# Redesigning a minibinder for a Spirochaetales ACT domain-containing protein

The target was an ACT domain-containing protein from Spirochaetales.

Target sequence: MAIRRYADDLRKSDKFNHKGKIDYEISMKTNIYDVNFVRNYQVVNNLALLYDKVKPGKGDFLNLSVGSHEVSLAVSEKFRSEVDELIKNEEILHTKENMVAITISFSGDFLKTPGILYMATRKLAWENINLTEIVSTMNELTFVIEKEDSIKALDVLQSFFDEEI

Starting binder sequence: SAEDRTIDALARFFRNNGIFDAREMVRHFAGYLFDDDEFERFVADLEDFVRRHGLDLYDPADARRVVRHLWDAIDEFMASR

Predicted structure:
Amino acid sequence: MAIRRYADDLRKSDKFNHKGKIDYEISMKTNIYDVNFVRNYQVVNNLALLYDKVKPGKGDFLNLSVGSHEVSLAVSEKFRSEVDELIKNEEILHTKENMVAITISFSGDFLKTPGILYMATRKLAWENINLTEIVSTMNELTFVIEKEDSIKALDVLQSFFDEEI
Amino acid sequence: SAEDRTIDALARFFRNNGIFDAREMVRHFAGYLFDDDEFERFVADLEDFVRRHGLDLYDPADARRVVRHLWDAIDEFMASR
């Protein structure tokens, strides 16, 4: 969608990347509850009210993605009981607890990094890290990973971005 | 396997972002990695795969097959470089 058009514009301006020219930050949030359920817009609207309660400055995490067939929700464990009540009558496709969300935040030329999604996911898979969810915003890429893999995943991603960005 | 789980996560990522066509899948997955000719070849290959197998990219199982095909094709190409 919007990221693709922006990426194309940036690539036209500089074909020779200077590795390490793009500043980035990696952050990790623990105690993530990850759930997928069959799409129901009324439930989605009720879950969206959680954005009023989530305080990112306090370390809370919330991502709500509504696809054509399913809803994907990753949220801080402290909100699990409220989430479970809101979705109790829905068809649950997947739940996982004790997840970790690793977010890479880019400053500037994020989209000049060739094949960032392929390269990052390839590296994680090569290291035998189980990737549960991929979430992207304009300047952020988030991987939801099991707690057991979190330190290794952080090391893999940090090394990758140090070398390729 | 970790690779299988990665393919699942990628297919879900595309669905959640409204990416239901081969060209957008290639661009979002490996956008700037290829020159223009290589990019068009991957798009054509992926479109041909979808067409030859009668796949519906709105169907999660079919989308997963398409993402697997794309993953394998890019891996093979990168290994040959």
């Amino acid at each position: 969608m919007a990221i693709r058009r922006y990426a194309d514009d940036l690539r036209k301006s500089d074909k020779f990347n200077h590795k390490g020219k793009i500043d980035y930050e990696i952050s990790m949030k623990t105690n993530i509850y990850d759930v997928n359920f069959v799409r129901n817009y009324q439930v989605v609207n009720n879950l969206a009210l959680l954005y009023d309660k989530v305080k990112p400055g306090k370390g809370d995490f919330l991502n709500l993605s509504v696809g054509s067939h399913e809803v994907s929700l990753a949220v801080s464990e402290k909100f699990r009981s409220e989430v479970d009540e809101l979705i109790k009558n829905e068809e649950i496709l997947h739940t996982k607890e004790n997840m970790v969300a690793i977010t890479i935040s880019f400053s500037g030329d994020f989209l000049k990094t060739p094949g960032i999604l392929y390269m990052a996911t390839r590296k994680l898979a090569w290291e035998n890290i189980n990737l549960t969810e991929i979430v992207s915003t304009m300047n952020e890429l988030t991987f939801v990973i099991e707690k057991e893999d979190s330190i290794k995943a952080l090391d893999v991603l940090q090394s990758f971005f140090d070398e390729e960005i | 396997s970790a690779e299988d789980r990665t393919i699942d996560a990628l297919a879900r990522f595309f669905r959640n972002n409204g990416i239901f066509d081969a060209r957008e899948m290639v661009r979002h997955f490996a956008g700037y990695l290829f020159d223009d000719d290589e990019f068009e070849r991957f798009v054509a290959d992926l479109e041909d795969f979808v067409r030859r197998h009668g796949l519906d990219l709105y169907d999660p199982a079919d989308a997963r097959r398409v993402v697997r095909h794309l993953w394998d094709a890019i891996d093979e190409f990168m290994a040959s470089r």

No experiments stand behind these structures or binding outcomes; all are computed predictions.

1. Here Tyr58→Arg kept predicted binding about steady. This binder loop position had formed a backbone hydrogen bond with target His69, which the arginine only grazed. That bond seemed dispensable, although small contact changes elsewhere may have compensated. The starting design remained the parent sequence, the best so far and the basis for the next variant.

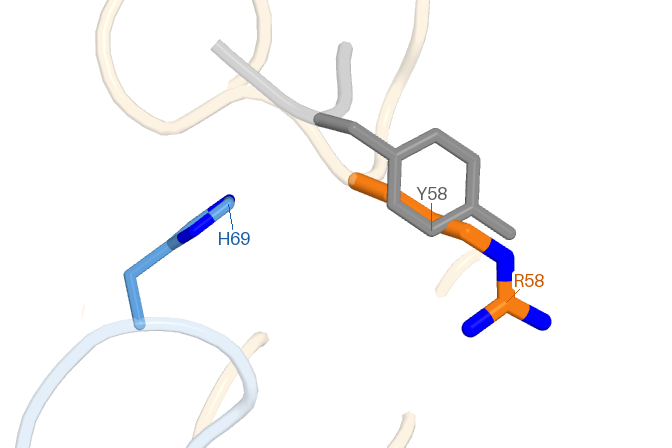
Tyr58→Arg beside target His69, with the old side chain gray, the new one orange and the target's residues blue. Each close-up shows one of several predicted models, with close polar atoms joined by dashes; the text follows the consensus of the predictions, so the two can differ.

2. With Ala2→Lys/Phe13→Ile/Ala30→Glu, the complex was predicted to be far less stable. The variant could not be placed reliably on the target and was dropped. In the parent sequence, Phe13 in the first helix lay against target Leu117, Ile134 and Ser136, while Ala2 met target Asn128 and Ala30 skimmed target Gly115 and Tyr118. Removing the ring or adding either charge could have been responsible.

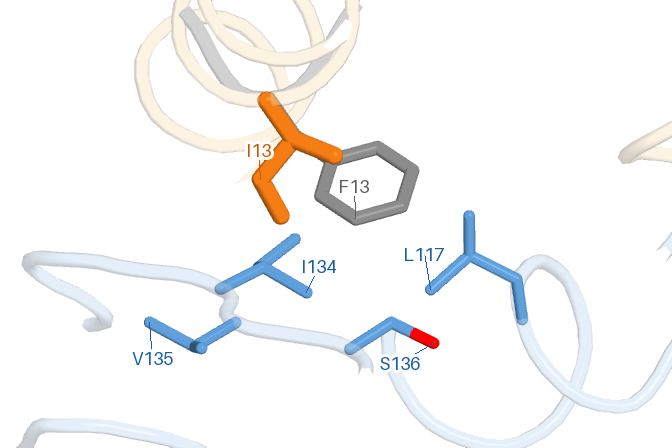
Phe13→Ile laid onto the earlier pose, near target Leu117, Ile134, Val135 and Ser136.

3. Our model suggested that Glu3→Pro/Arg15→Val greatly hindered recognition of the target, and neither replacement was kept. Binder Arg15 lost its salt bridge to target Glu70, leaving a valine that just reached target Ser68, and the binder shifted. Position 3 made little contact either way, but proline may have disturbed the start of the first helix. The two effects could not be separated.

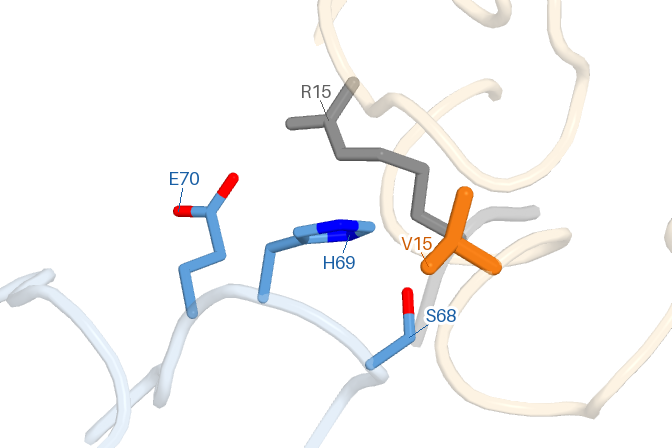
Arg15→Val near target Ser68, His69 and Glu70.

4. Where Tyr32→Gly was made, predicted affinity climbed. The binder's loop tyrosine had rested against target Arg11 and Pro114 and hydrogen-bonded to the Arg11 backbone, whereas glycine only brushed Pro114. The contacts did not explain the gain; perhaps glycine let the loop settle with less strain. This variant became the parent sequence.

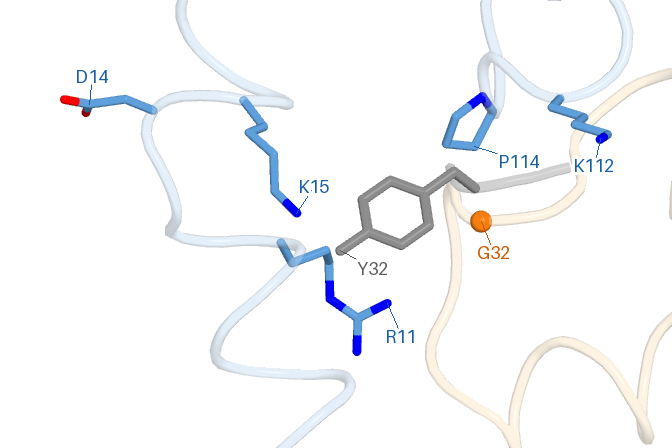
Tyr32→Gly near target Arg11, Asp14, Lys15, Lys112 and Pro114.

5. Asn16→Ser/Leu33→Ala/Ile74→Gln appeared detrimental to modelled binding and was set aside. Binder Asn16 had contacted target Ser65 and hydrogen-bonded to Ser72, but the shorter serine hardly reached either. In the binder's loop, Ala33 met target Phe16 instead of Tyr118, while Gln74 in the fourth helix stayed against that tyrosine. The binder also shifted, and no single replacement could be blamed.

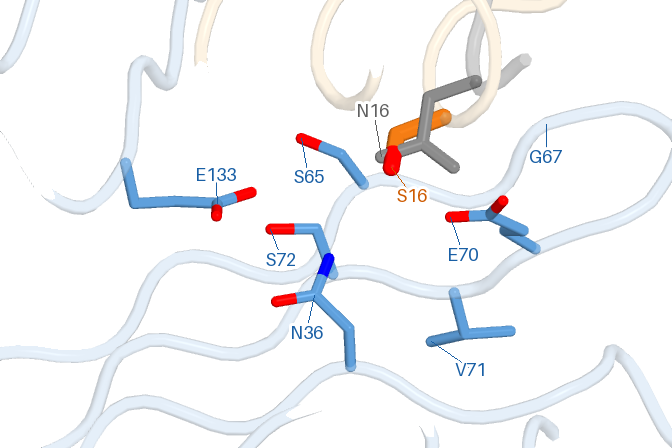
Asn16→Ser near target Ser65, Gly67, Glu70 and Ser72.

6. Carrying Asp37→Trp, the binder was predicted to bind much like the parent sequence, which was retained. Neither residue at this third-helix position made a lasting contact with the target, so the large ring apparently had nothing to contribute.

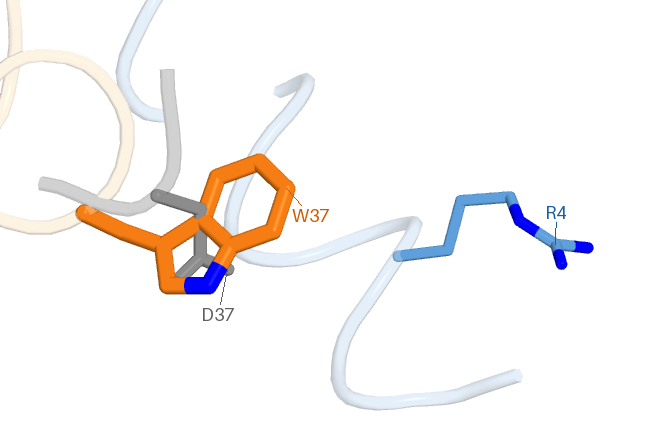
Asp37→Trp shown with target Arg4.

7. Here Thr6→Ser/Ala30→Pro/Trp71→Phe sharply lowered predicted binding, and the variant was discarded. Trp71 in the binder's fourth helix had spanned target Thr121, Arg122 and Ala125, while the smaller phenylalanine held only Arg122. Binder positions 6 and 30 touched the target lightly before and after. Reduced coverage of the target helix was one plausible cause, and distortion of the binder's second helix by proline was another.

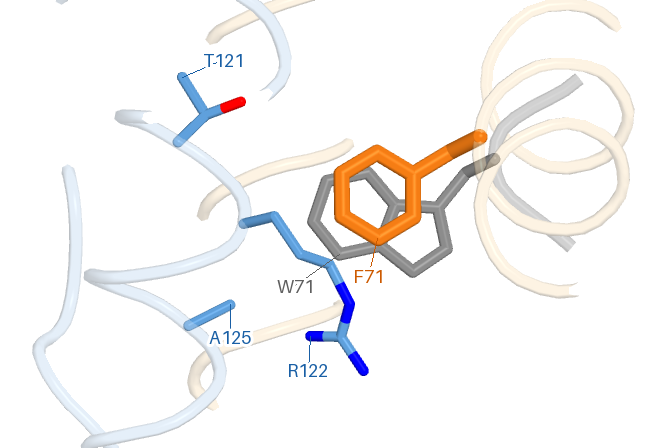
Trp71→Phe beside target Thr121, Arg122 and Ala125.

8. Once the binder acquired Phe34→Asp, the computed complex was less stable, so phenylalanine stayed. This loop residue had made no consistent target contact, and aspartate only skimmed target Asp14, Lys15 and Asn17. However, target Tyr118 lost its backbone hydrogen bond with binder Phe29 and its packing with binder Leu33. Phe34 probably helped hold those neighbours in place.

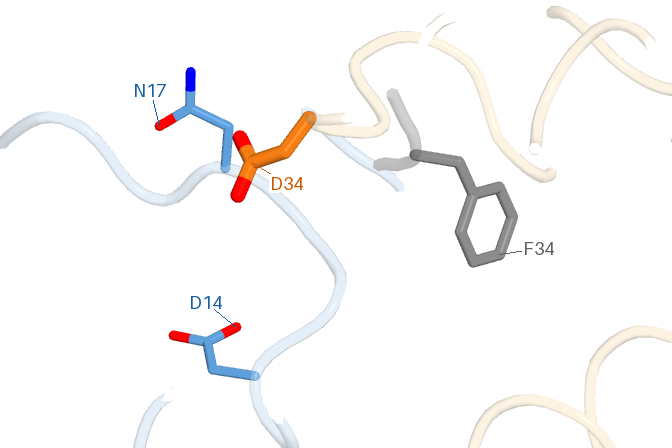
Phe34→Asp near target Asp14 and Asn17, with the old binder laid onto the new pose.

9. Our model suggested that Ala2→Glu/Leu10→Lys/Leu33→Asn severely hindered recognition. No dependable bound arrangement emerged, and the parent sequence stood. Binder Leu10 had nestled against target Leu117 and Ile134, Leu33 against target Tyr118, and Ala2 against target Asn128. Charged or polar groups likely suited the leucines' hydrophobic partners poorly, though their individual costs were unresolved.

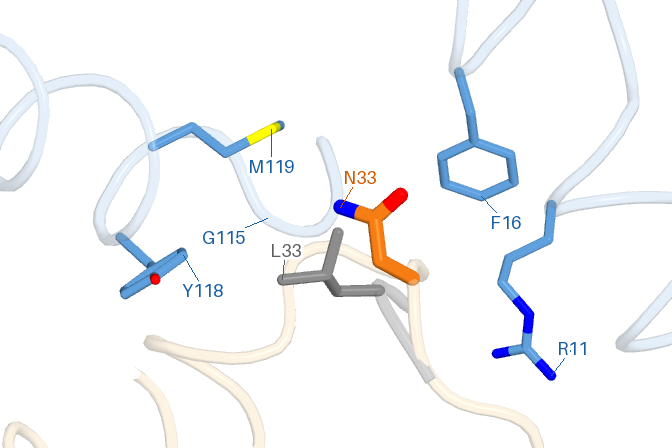
Leu33→Asn laid onto the earlier pose, near target Gly115, Tyr118 and Met119.

10. Where Asn16→Pro was made, expected affinity fell, and the replacement was rejected. The hydrogen bond to target Ser72 and the packing with Ser65 gave way to a faint touch on Gly67. Binder Arg12 and Phe20 also lost packing with target Glu133 and Ser68, respectively. Proline cannot donate hydrogen bonds and may also have bent the end of the first helix.

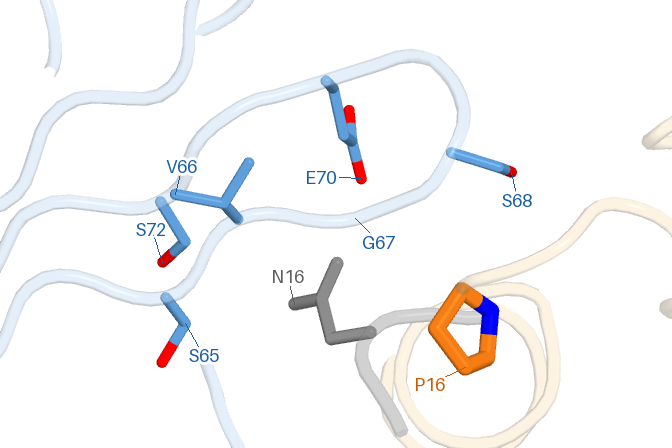
Asn16→Pro near target Ser65, Gly67, Ser68 and Ser72.

11. Phe13→Tyr/Asn16→Phe appeared beneficial to predicted binding. Binder Tyr13 kept the ring's contacts with target Leu117, Ile134 and Ser136, added Val135, and hydrogen-bonded to Ser136. Binder Phe16 gave up the hydrogen bond to target Ser72 but spread across Ser65, Val66, Gly67, Glu70 and Ser72. A hydroxyl at the edge of a hydrophobic patch and a broader packing surface could each have helped. Both replacements entered the parent sequence.

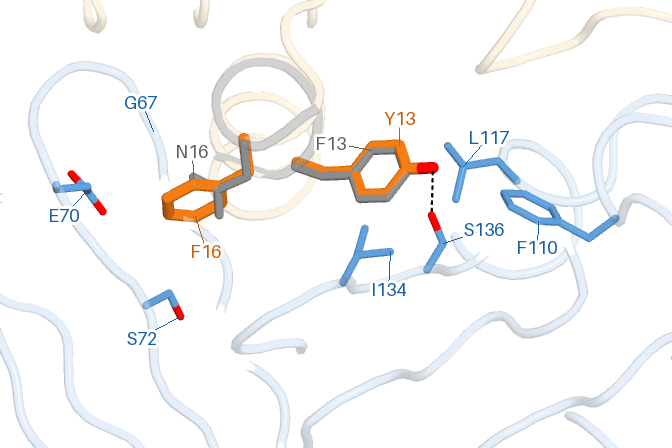
Phe13→Tyr/Asn16→Phe near target Gly67, Glu70, Ser72, Leu117, Ile134 and Ser136.

12. Carrying Phe16→His, the binder was expected to bind about as well as the parent sequence. Histidine lay against only target Ser65 but added a hydrogen bond to Glu70. That polar contact may have offset the reduced packing, suggesting that the site accepted either kind of ring. Phenylalanine was retained.

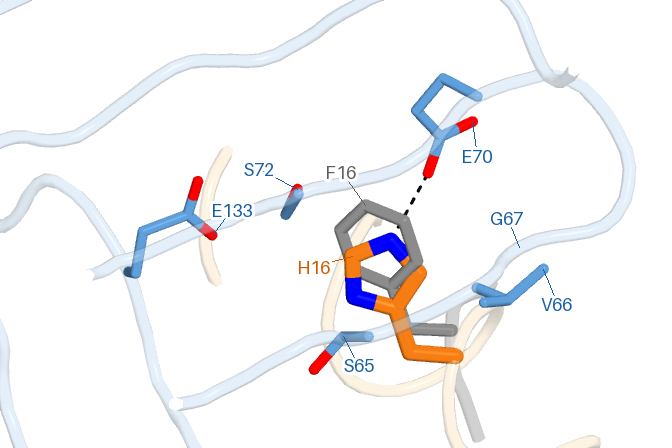
Phe16→His near target Ser65, Val66, Gly67, Glu70 and Ser72.

13. Here Arg5→Ser/His28→Arg/Asp75→Val raised predicted binding. Ser5 in the binder's first helix kept contact with target Asn130 and gained a hydrogen bond to the Leu131 backbone, while binder Ala2 newly reached target Ile129. Binder Arg28 leaned on target Leu111, as histidine had. Binder Val75 stayed against target Arg122 but lost aspartate's salt bridge to it and hydrogen bond to Tyr118. A closer fit around the small serine was a possible explanation, but it was not tested alone. All three replacements were carried forward.

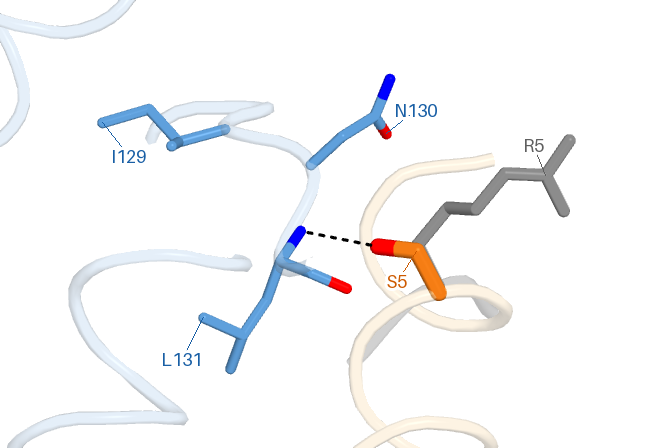
Arg5→Ser beside target Ile129, Asn130 and Leu131.

14. With Arg28→Phe, the modelled complex became less stable, so arginine stayed. This second-helix position lost its contact with target Leu111 and only grazed Leu117, and binder Thr6 no longer rested on target Thr121. Although more hydrophobic, phenylalanine apparently could not fit against Leu111 as both histidine and arginine had.

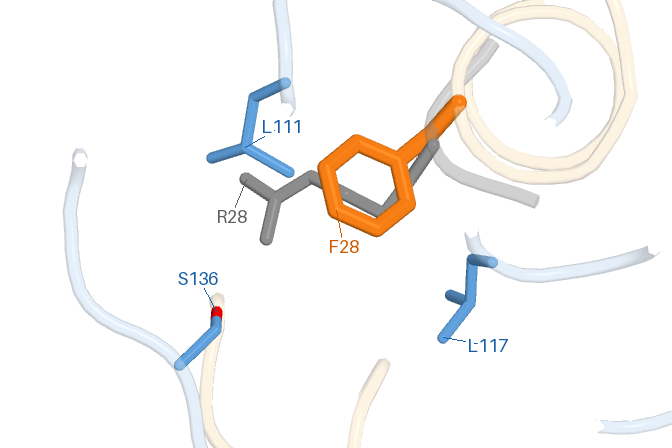
Arg28→Phe near target Leu111, Leu117 and Ser136.

15. Our model suggested that Leu10→Arg greatly hindered recognition. The variant found no convincing position on the target and was dropped. Leucine in the binder's first helix had faced target Leu117 and Ile134, where a long, charged side chain would probably be costly to bury. This single replacement also made Leu10→Lys a stronger suspect in variant 9.

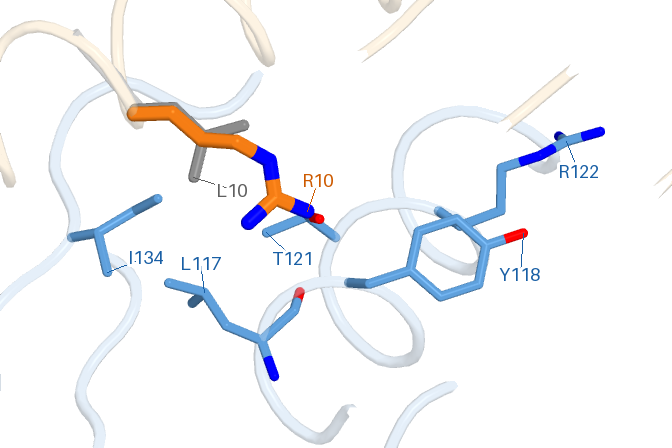
Leu10→Arg laid onto the earlier pose, near target Leu117, Thr121 and Ile134.

16. Where Leu10→Gln/Leu33→Tyr was made, predicted affinity dropped steeply, leaving the parent sequence unchanged. Binder Gln10 kept contact with target Ile134 but lost Leu117. Binder Tyr33 stayed on target Tyr118 and exchanged Gly115 for Met119, while binder Met78 lost its contact with Tyr118. The result fitted a need for a nonpolar residue at position 10, although the bulkier loop residue may have contributed.

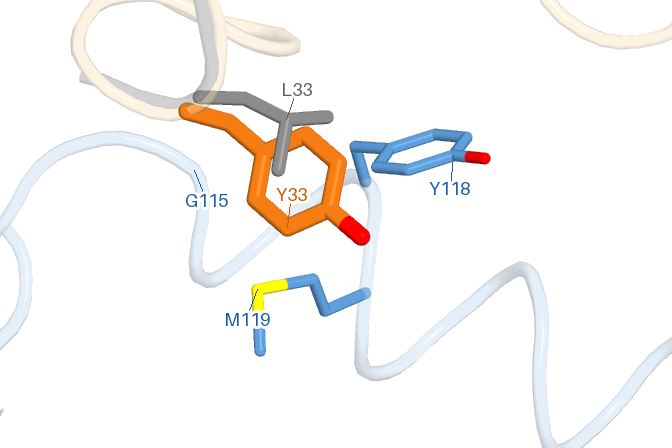
Leu33→Tyr near target Gly115, Tyr118 and Met119, with the old binder laid onto the new pose.

The best design overall was variant 13, which carried Arg5→Ser/Phe13→Tyr/Asn16→Phe/His28→Arg/Tyr32→Gly/Asp75→Val. It was predicted to bind far better than the starting design, with a confidently modelled interface.

Final binder sequence: SAEDSTIDALARYFRFNGIFDAREMVRRFAGGLFDDDEFERFVADLEDFVRRHGLDLYDPADARRVVRHLWDAIVEFMASR

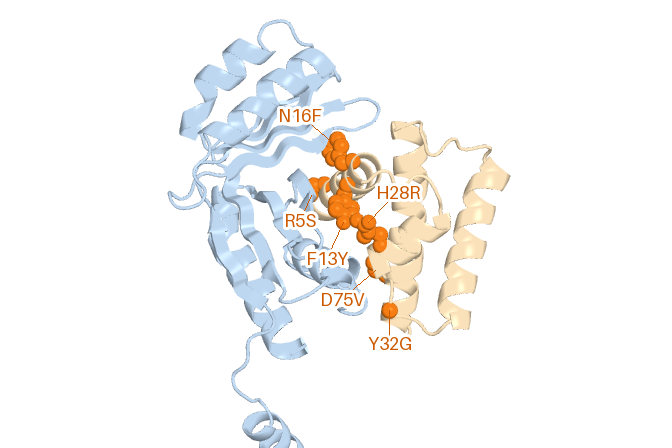
The whole final complex, with the target pale blue, the binder pale orange and side chains that differ from the start as orange spheres.

Against this target, the predictions favored a hydrophobic center with polar contacts around it. Binder Ala9, Leu10 and Tyr13 covered target Leu117, Leu131 and Ile134. Binder Phe29, Leu33, Ile74 and Met78 gathered around target Tyr118, and the broad ring of binder Trp71 lay across target Thr121, Arg122 and Ala125. Binder Arg12 and Arg15 supplied positive charges for target Glu133 and Glu70, respectively.

The predictions also favored glycine at binder position 32, phenylalanine or histidine at 16, arginine over phenylalanine at 28, and a supporting phenylalanine at 34. Hydrogen-bonding serine at 5 and tyrosine at 13 belonged to improved variants, though neither was isolated.

The clearest things to avoid were a charged or polar residue at position 10, proline at 16 and aspartate at 34. Other helix prolines, replacements of Leu33, smaller side chains at 13 or 71, and loss of Arg15 also deserved caution, but their predicted costs were seen only in combination with other replacements.